Q: A histidine, with two more nearby on the same helix, marks this site on the target, the damage-inducible protein DinB from an Acidobacteriota bacterium. The binder is an 81-residue minibinder.

Target sequence: MRLVDILLPEYDREIEATAATLSQLPGDGLGWRPEPAARSAGELISHLAEITLWADPILRKDEIDLDDRRLLTAAATLAEAQTQFQTAAAEGRRALVERIDSELTADWTLARGGTTLFVVPRVTALRVLVLNHLIHHRGQLTVYLRSLGASVPPLYGPTRQR

Starting binder: MPTARERRRAALQRHHDALTRYARELRERAERRGSRRLARKATEVGMLAFEVPELFPDDLTDADLAEIERIVRDVEREVSR

Co-folded model of the target and the binder:
């Protein structure tokens, strides 16, 4: 069994779960934020897309500098946010399918301003920086959805409607 | 006087900066000594430095912040050995 055979179903499941969560946001809810200093719903959704944009360079390069990461402007519409996310996810998926085990187990570096933060196997970078990070911020989005009175899709088990 | 959220955000930034320095120190030591254990520790500390400002700014309790502070102090003690 290749590492890709384990990772790809997980990647697809988390992308699908995130897309389902995104689709529940009311179109007029993008500007909503729980507090003045917090991300708006639109900013949070764009951040989910930004996280997903990391998958491709993690899988194709040996190092990313955090200061050079792509940032996205907060989406003006839900459709734009969905397109941002799906485009990023498709790029990452193509890169993942092409990887072999020796590439996935090879060292990969995260730096900030030229300073190494950590060196890990590439597969670990994908899991930590993309998948775990995505799940965390998707969890924040479900709190936003509940505050807006929207439905929260079943992700890992039954959900409660409010 | 700064709000509780402003104090939290400032504390998280200070923790990130400290952990970044500690990760660099541990990695330099690992290279000097050829130590895989120190290299793994440097990696763990670098991951924590990355995660602190990305994961916690909007939903931390005071208990969560205290736990992060405790972890940062434990890392500082290890770096100071």

How do they meet?

A: All structures and binding effects here are inferred by computation, not observed. That histidine is the target's His133, touched by the binder's second helix and the loop after it. The second helix also rests Phe50 on a hydrophobic patch, while the first lies against target strands carrying Arg112 and Leu117. Each trial alters the binder's working design, the best so far.

Q: What happens when Glu54, on the second helix, changes to Arg?

A: It is a predicted loss. Glu54 forms a salt bridge with the target's Arg69, touches His133 and makes a backbone hydrogen bond to His137. With Arg, no reliable pose emerges. Placing a positive charge beside Arg69 plausibly turns attraction into repulsion.

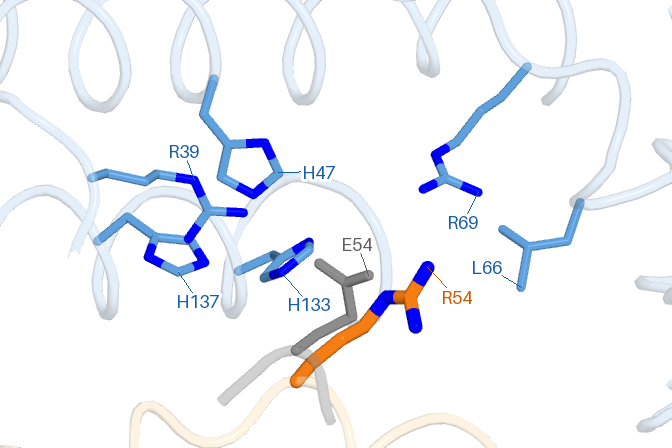
Glu54 to Arg near target Arg69, His133 and His137, with the old side chain gray, the new one orange and target residues blue. In every panel, a dashed line is a polar contact in that particular model; the text counts only contacts that most of the models share.

Q: And Glu51 to Asp, on the same helix, with Leu55 to Asn in the loop?

A: Predicted binding is essentially unchanged, so the working design stays. Glu51 only grazes the target's Val128, and Asp has no lasting contact. Asn55 trades leucine's packing against target His133 for a hydrogen bond, keeps the backbone bond to His136 and also leans on that residue. The exchange appears roughly even.

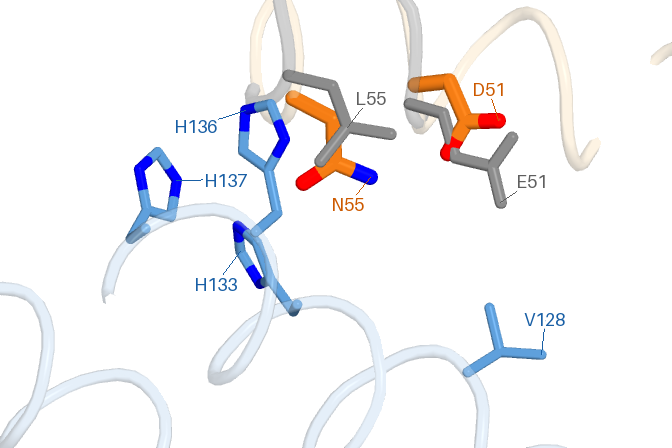
Leu55 to Asn and Glu51 to Asp, with target Val128, His133, His136 and His137.

Q: What about Glu51 to Met alone?

A: The predicted loss is large, and the binder's placement becomes uncertain. Glutamate's faint contact with target Val128 does not explain that. Since Asp is tolerated in the previous pair, the position may prefer an acidic or polar side chain.

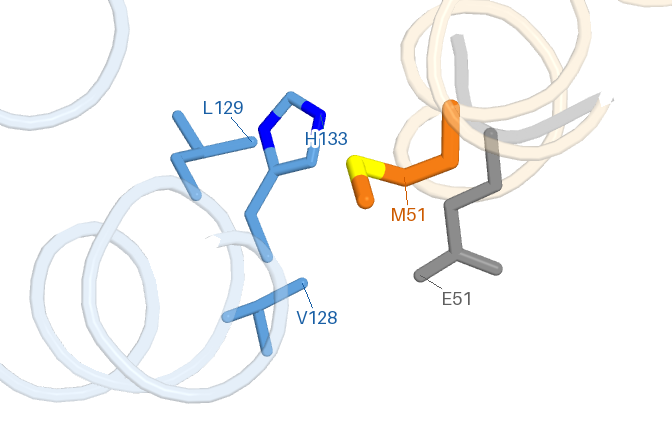
Glu51 to Met beside target Val128, Leu129 and His133.

Q: How does His16 to Leu on the first helix fare, with Pro53 to Tyr on the second?

A: This is a far better predicted binder, and it becomes the working design. Leu16 gives up histidine's hydrogen bond to the target's Arg112 but still lies against it, and binder Thr20 now bonds to that arginine. Pro53 has no stable contact, whereas Tyr53 reaches target Leu66 and Arg69, hydrogen-bonding to the latter. Removing proline may also steady the helix. In the loop, Phe56 gains contact with target Arg39 and His47, while Leu55 loses its bond to His136. The credit cannot be divided between the two changes.

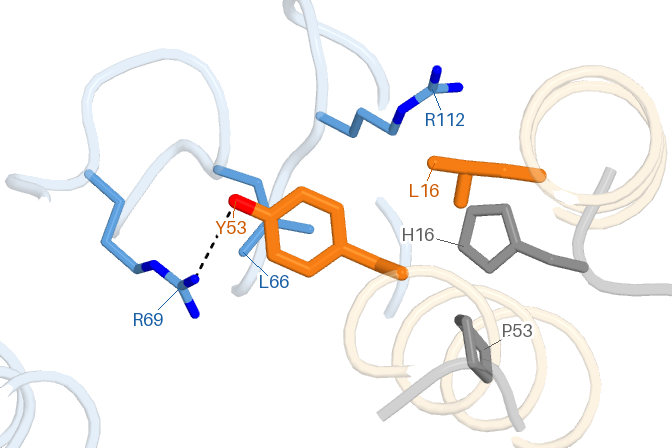
His16 to Leu and Pro53 to Tyr, with target Leu66, Arg69 and Arg112.

Q: What comes of Arg5 to Tyr, early in the first helix, with Phe56 to Glu?

A: They bring a predicted gain, and both are carried forward. Arg5 has no persistent contact in the working design, while the tyrosine ring rests on the target loop at Glu35, Ala37 and Ala38. Glu56 replaces phenylalanine's packing against target Arg39 and His47 with a salt bridge to Arg39. Either or both could be responsible.

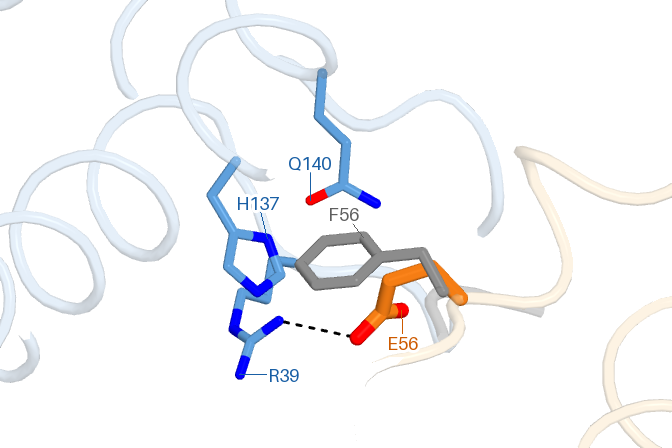
Phe56 to Glu near target Arg39, His137 and Gln140, with the old binder laid onto the new pose.

Q: And Ala49 to Ile, on the second helix?

A: That makes a much poorer predicted binder. Alanine just brushes the target's Leu117, and isoleucine presses against it more fully. However, binder Thr20 loses Leu117, and binder Thr43 loses target Phe118. The branched side chain seems to displace its neighbours from the strand.

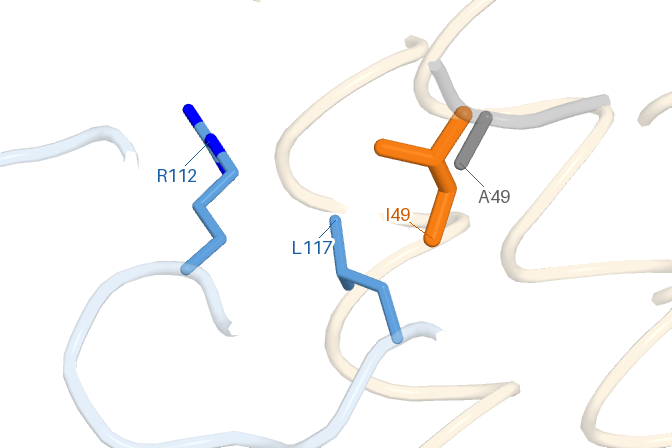
Ala49 to Ile beside target Arg112 and Leu117.

Q: What does Asp59 to Glu do in the loop?

A: It yields a predicted gain and joins the working design. Asp59 touches and hydrogen-bonds to the target's Gln140. Glu59 still touches Gln140 but bonds to His136 instead, probably because one extra carbon lets the carboxylate reach it. Binder Tyr5 also gains a hydrogen bond to the backbone of target Ala37.

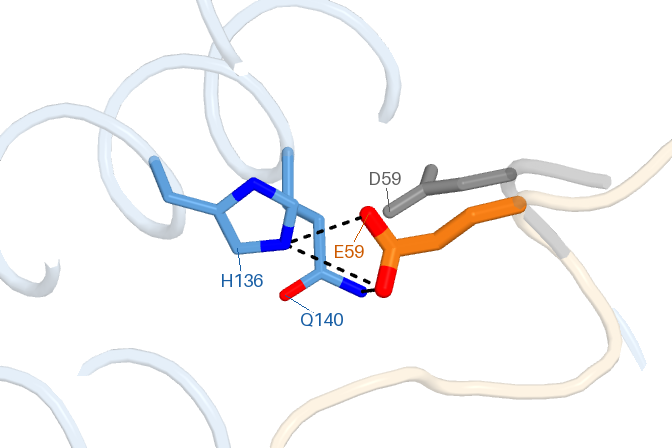
Asp59 to Glu with target His136 and Gln140.

Q: How about Thr20 to Tyr, on the first helix?

A: A large predicted loss follows. Threonine hydrogen-bonds to the target's Arg112 and fits against Thr115 and Leu117. Tyrosine touches Arg112 and Leu117 but lacks the bond. Binder Leu16 also loses its contact with Arg112, and Asp17 its salt bridge to it, which a new bond from Thr43 to the backbone of target Val119 does not offset. The ring probably disrupts the whole group around the arginine.

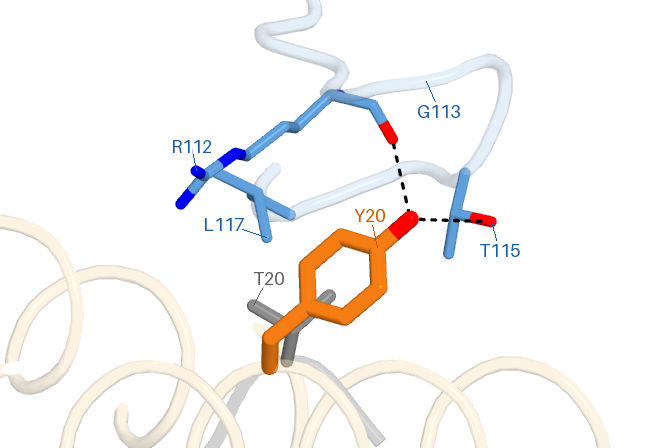
Thr20 to Tyr among target Arg112, Thr115 and Leu117.

Q: What about Arg27 to Leu, on the first helix, together with Phe50 to Met?

A: The result is a far poorer predicted binder. Leu27 touches the target's Thr116, as arginine does. Phe50 spans target Leu66, Leu110, Val128, Leu129 and His133, whereas methionine misses Leu110 and Val128. A flexible chain may cover this patch less well than a ring, though the change at 27 could contribute too.

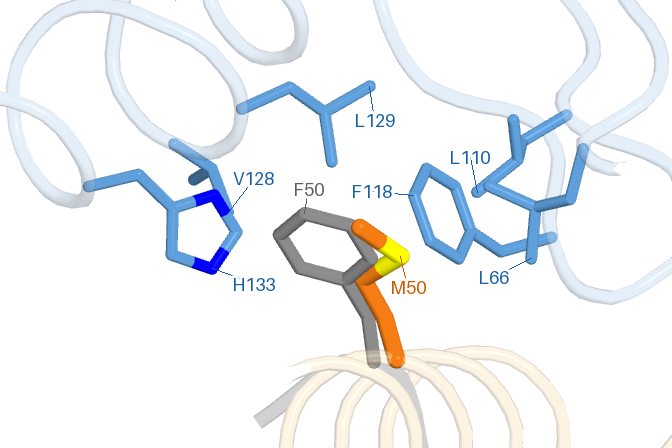
Phe50 to Met against target Leu66, Leu110, Val128, Leu129 and His133.

Q: And Tyr5 to His, with Glu56 back to Phe?

A: Together they give a predicted loss. Of tyrosine's three partners on the target loop, histidine keeps only Ala37, without the backbone bond. Phe56 lies against target Ala37, Ala38 and Arg39 but cannot form the salt bridge. Binder Glu59 also loses its bond to target His136. Contacts gained elsewhere apparently do not make up for these.

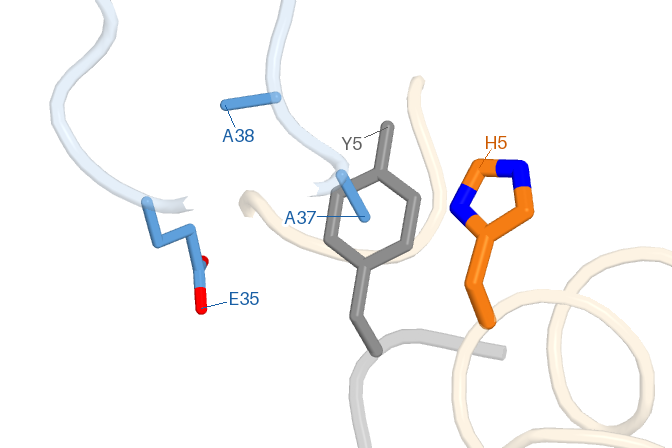
Tyr5 to His beside target Glu35, Ala37 and Ala38.

Q: What is the effect of Glu54 to Asp with Glu56 to Asn?

A: This design is a poorer predicted binder. Asp54 keeps glutamate's contact with the target's His133 and bond to His137, and adds a bond to His133. Neutral Asn56, though, loses the salt bridge and hardly reaches target Arg39, while binder Tyr5 slips from target Glu35 and Ala37. The missing charge is a plausible cause, but the shorter side chain at 54 may matter too.

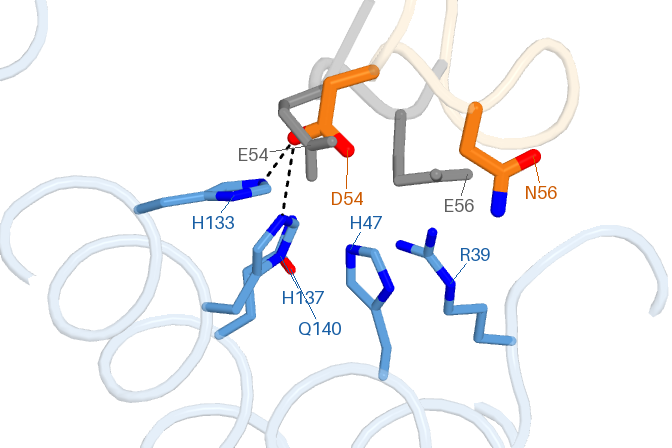
Glu54 to Asp and Glu56 to Asn, with target Arg39, His133 and His137.

Q: How does Phe50 to His turn out?

A: As a predicted loss. Histidine keeps the target's Leu66, Leu110 and Leu129 and picks up Phe118, but lets go of Val128 and His133. A smaller, polar ring likely suits these leucines less well. Together with the methionine trial, this suggests that both breadth and hydrophobicity matter here.

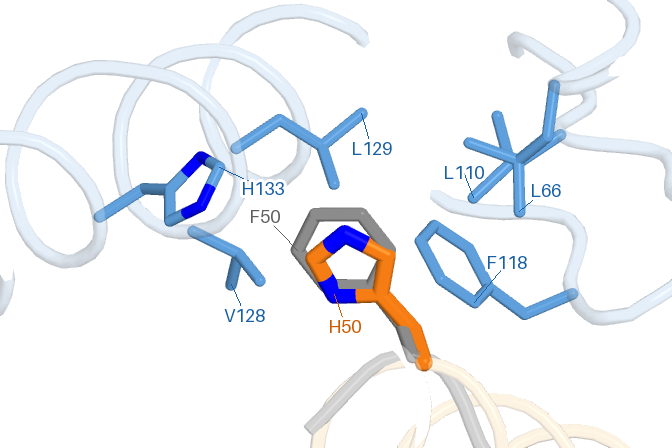
Phe50 to His among target Leu66, Leu110, Phe118, Val128, Leu129 and His133.

Q: And Tyr5 to Met?

A: It too is a poorer predicted binder. Methionine only skims the target's Ala37, so the wider packing and the backbone bond disappear. Binder Asp58 also shifts from target Pro34 toward Glu35, bringing two negative charges close. This single change supports a role for tyrosine itself, probably through its broad ring and hydroxyl.

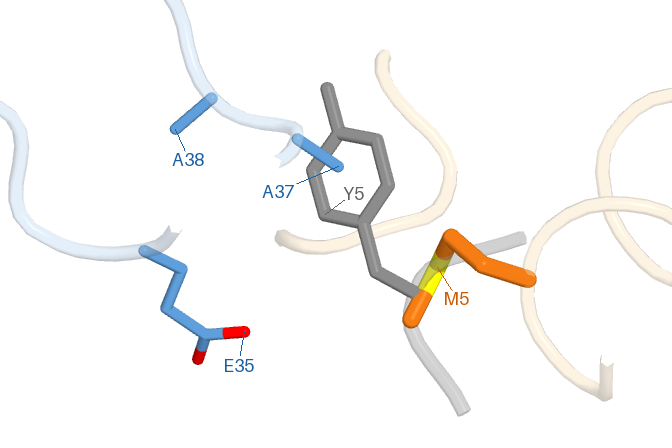
Tyr5 to Met with target Glu35, Ala37 and Ala38.

Q: What happens with Arg27 to Glu and Glu59 back to Asp?

A: The pair causes a large predicted loss. Glu27 no longer holds arginine's contact with the target's Thr116, and Asp59 bonds to Gln140 instead of His136. Binder Tyr5 loses its backbone bond, and Asp58 nears the like-charged target Glu35. The earlier trial at 59 already favors Glu, and the charge reversal at 27 may add to the cost.

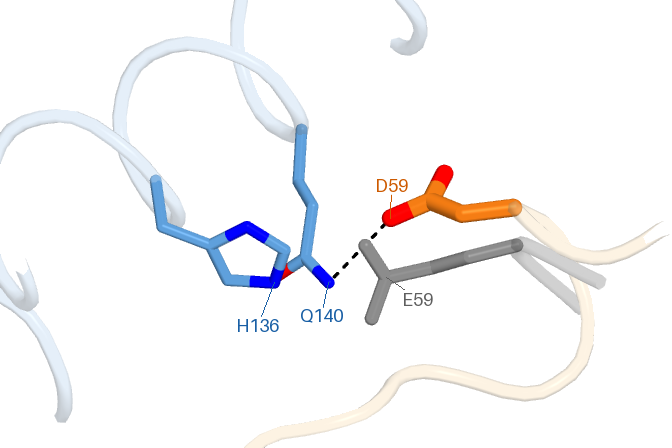
Glu59 to Asp beside target His136 and Gln140.

Q: What about Arg24 to Ala, on the first helix?

A: The prediction is about level, and the working design keeps Arg24. Arginine lies against the target's Thr115, which alanine scarcely reaches, so that contact seems to contribute little.

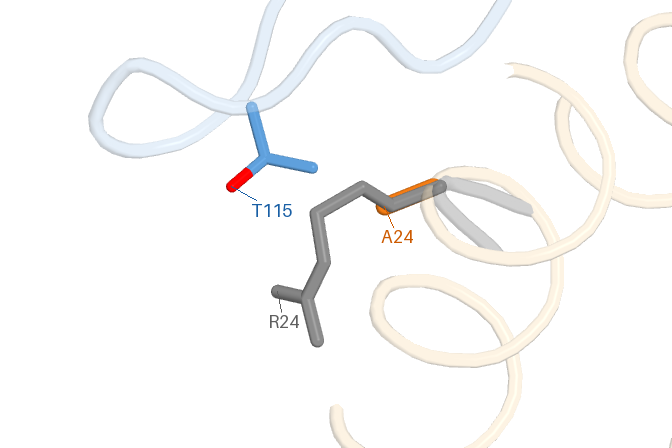
Arg24 to Ala next to target Thr115.

Q: And Leu16 to Glu?

A: That is a predicted loss. Glutamate touches the target's Arg112, as leucine does, and even adds a salt bridge, while binder Asp58 loses target Pro34. The contacts do not readily explain the result. Binder Asp17 already pairs with Arg112, so a second acid may add little while shedding water at a cost.

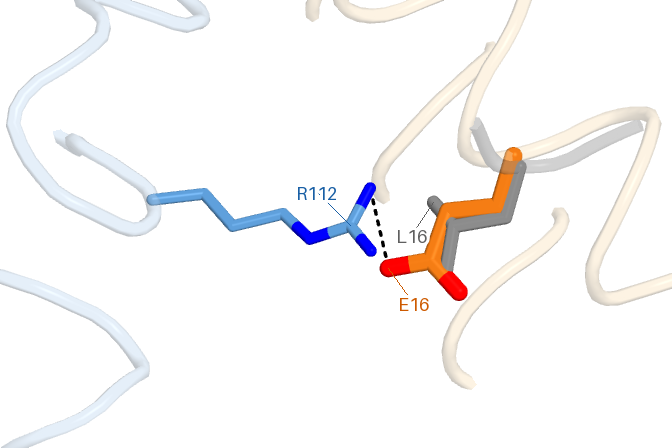
Leu16 to Glu with target Arg112.

Q: Which design is best overall?

A: The working design reached with Asp59 to Glu, which also carries Tyr5, Leu16, Tyr53 and Glu56. It is a far better predicted binder than the start, and its interface is modelled with confidence.

Final binder: MPTAYERRRAALQRHLDALTRYARELRERAERRGSRRLARKATEVGMLAFEVYELEPDELTDADLAEIERIVRDVEREVSR

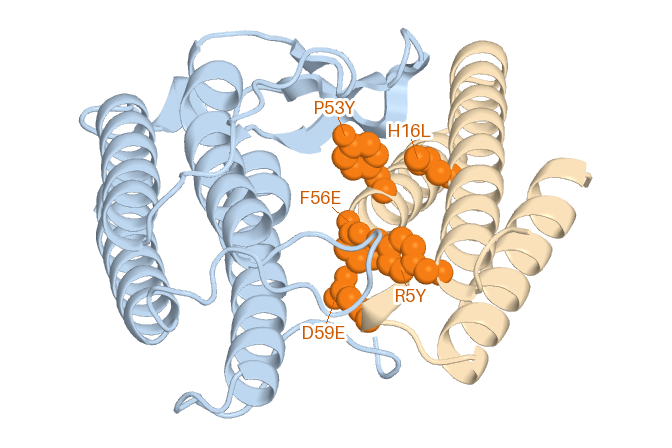
The whole final complex, with the target pale blue, the binder pale orange and side chains that differ from the start as orange spheres.

Q: What does this target want from a binder?

A: The predictions favor a broad hydrophobic ring, Phe50, on the target patch around Leu66 and Leu129, and Tyr5 on the loop at Ala37. Around target Arg112, they favor nonpolar Leu16 and small, hydrogen-bonding Thr20, with Asp17 supplying the charge. Along the target's histidines and Arg39, they favor glutamates at binder positions 54, 56 and 59. Tyr53 reaches target Leu66 and Arg69, although its benefit, like that of Glu56, is seen only alongside another change.

They disfavor bulk at binder positions 20 and 49, Arg at 54, Met at 51 and Glu at 16. Both designs that replace Arg27 are much poorer predicted binders, though neither isolates it, while position 24 appears tolerant. Throughout, a new contact seems to offer little if it unsettles those around it.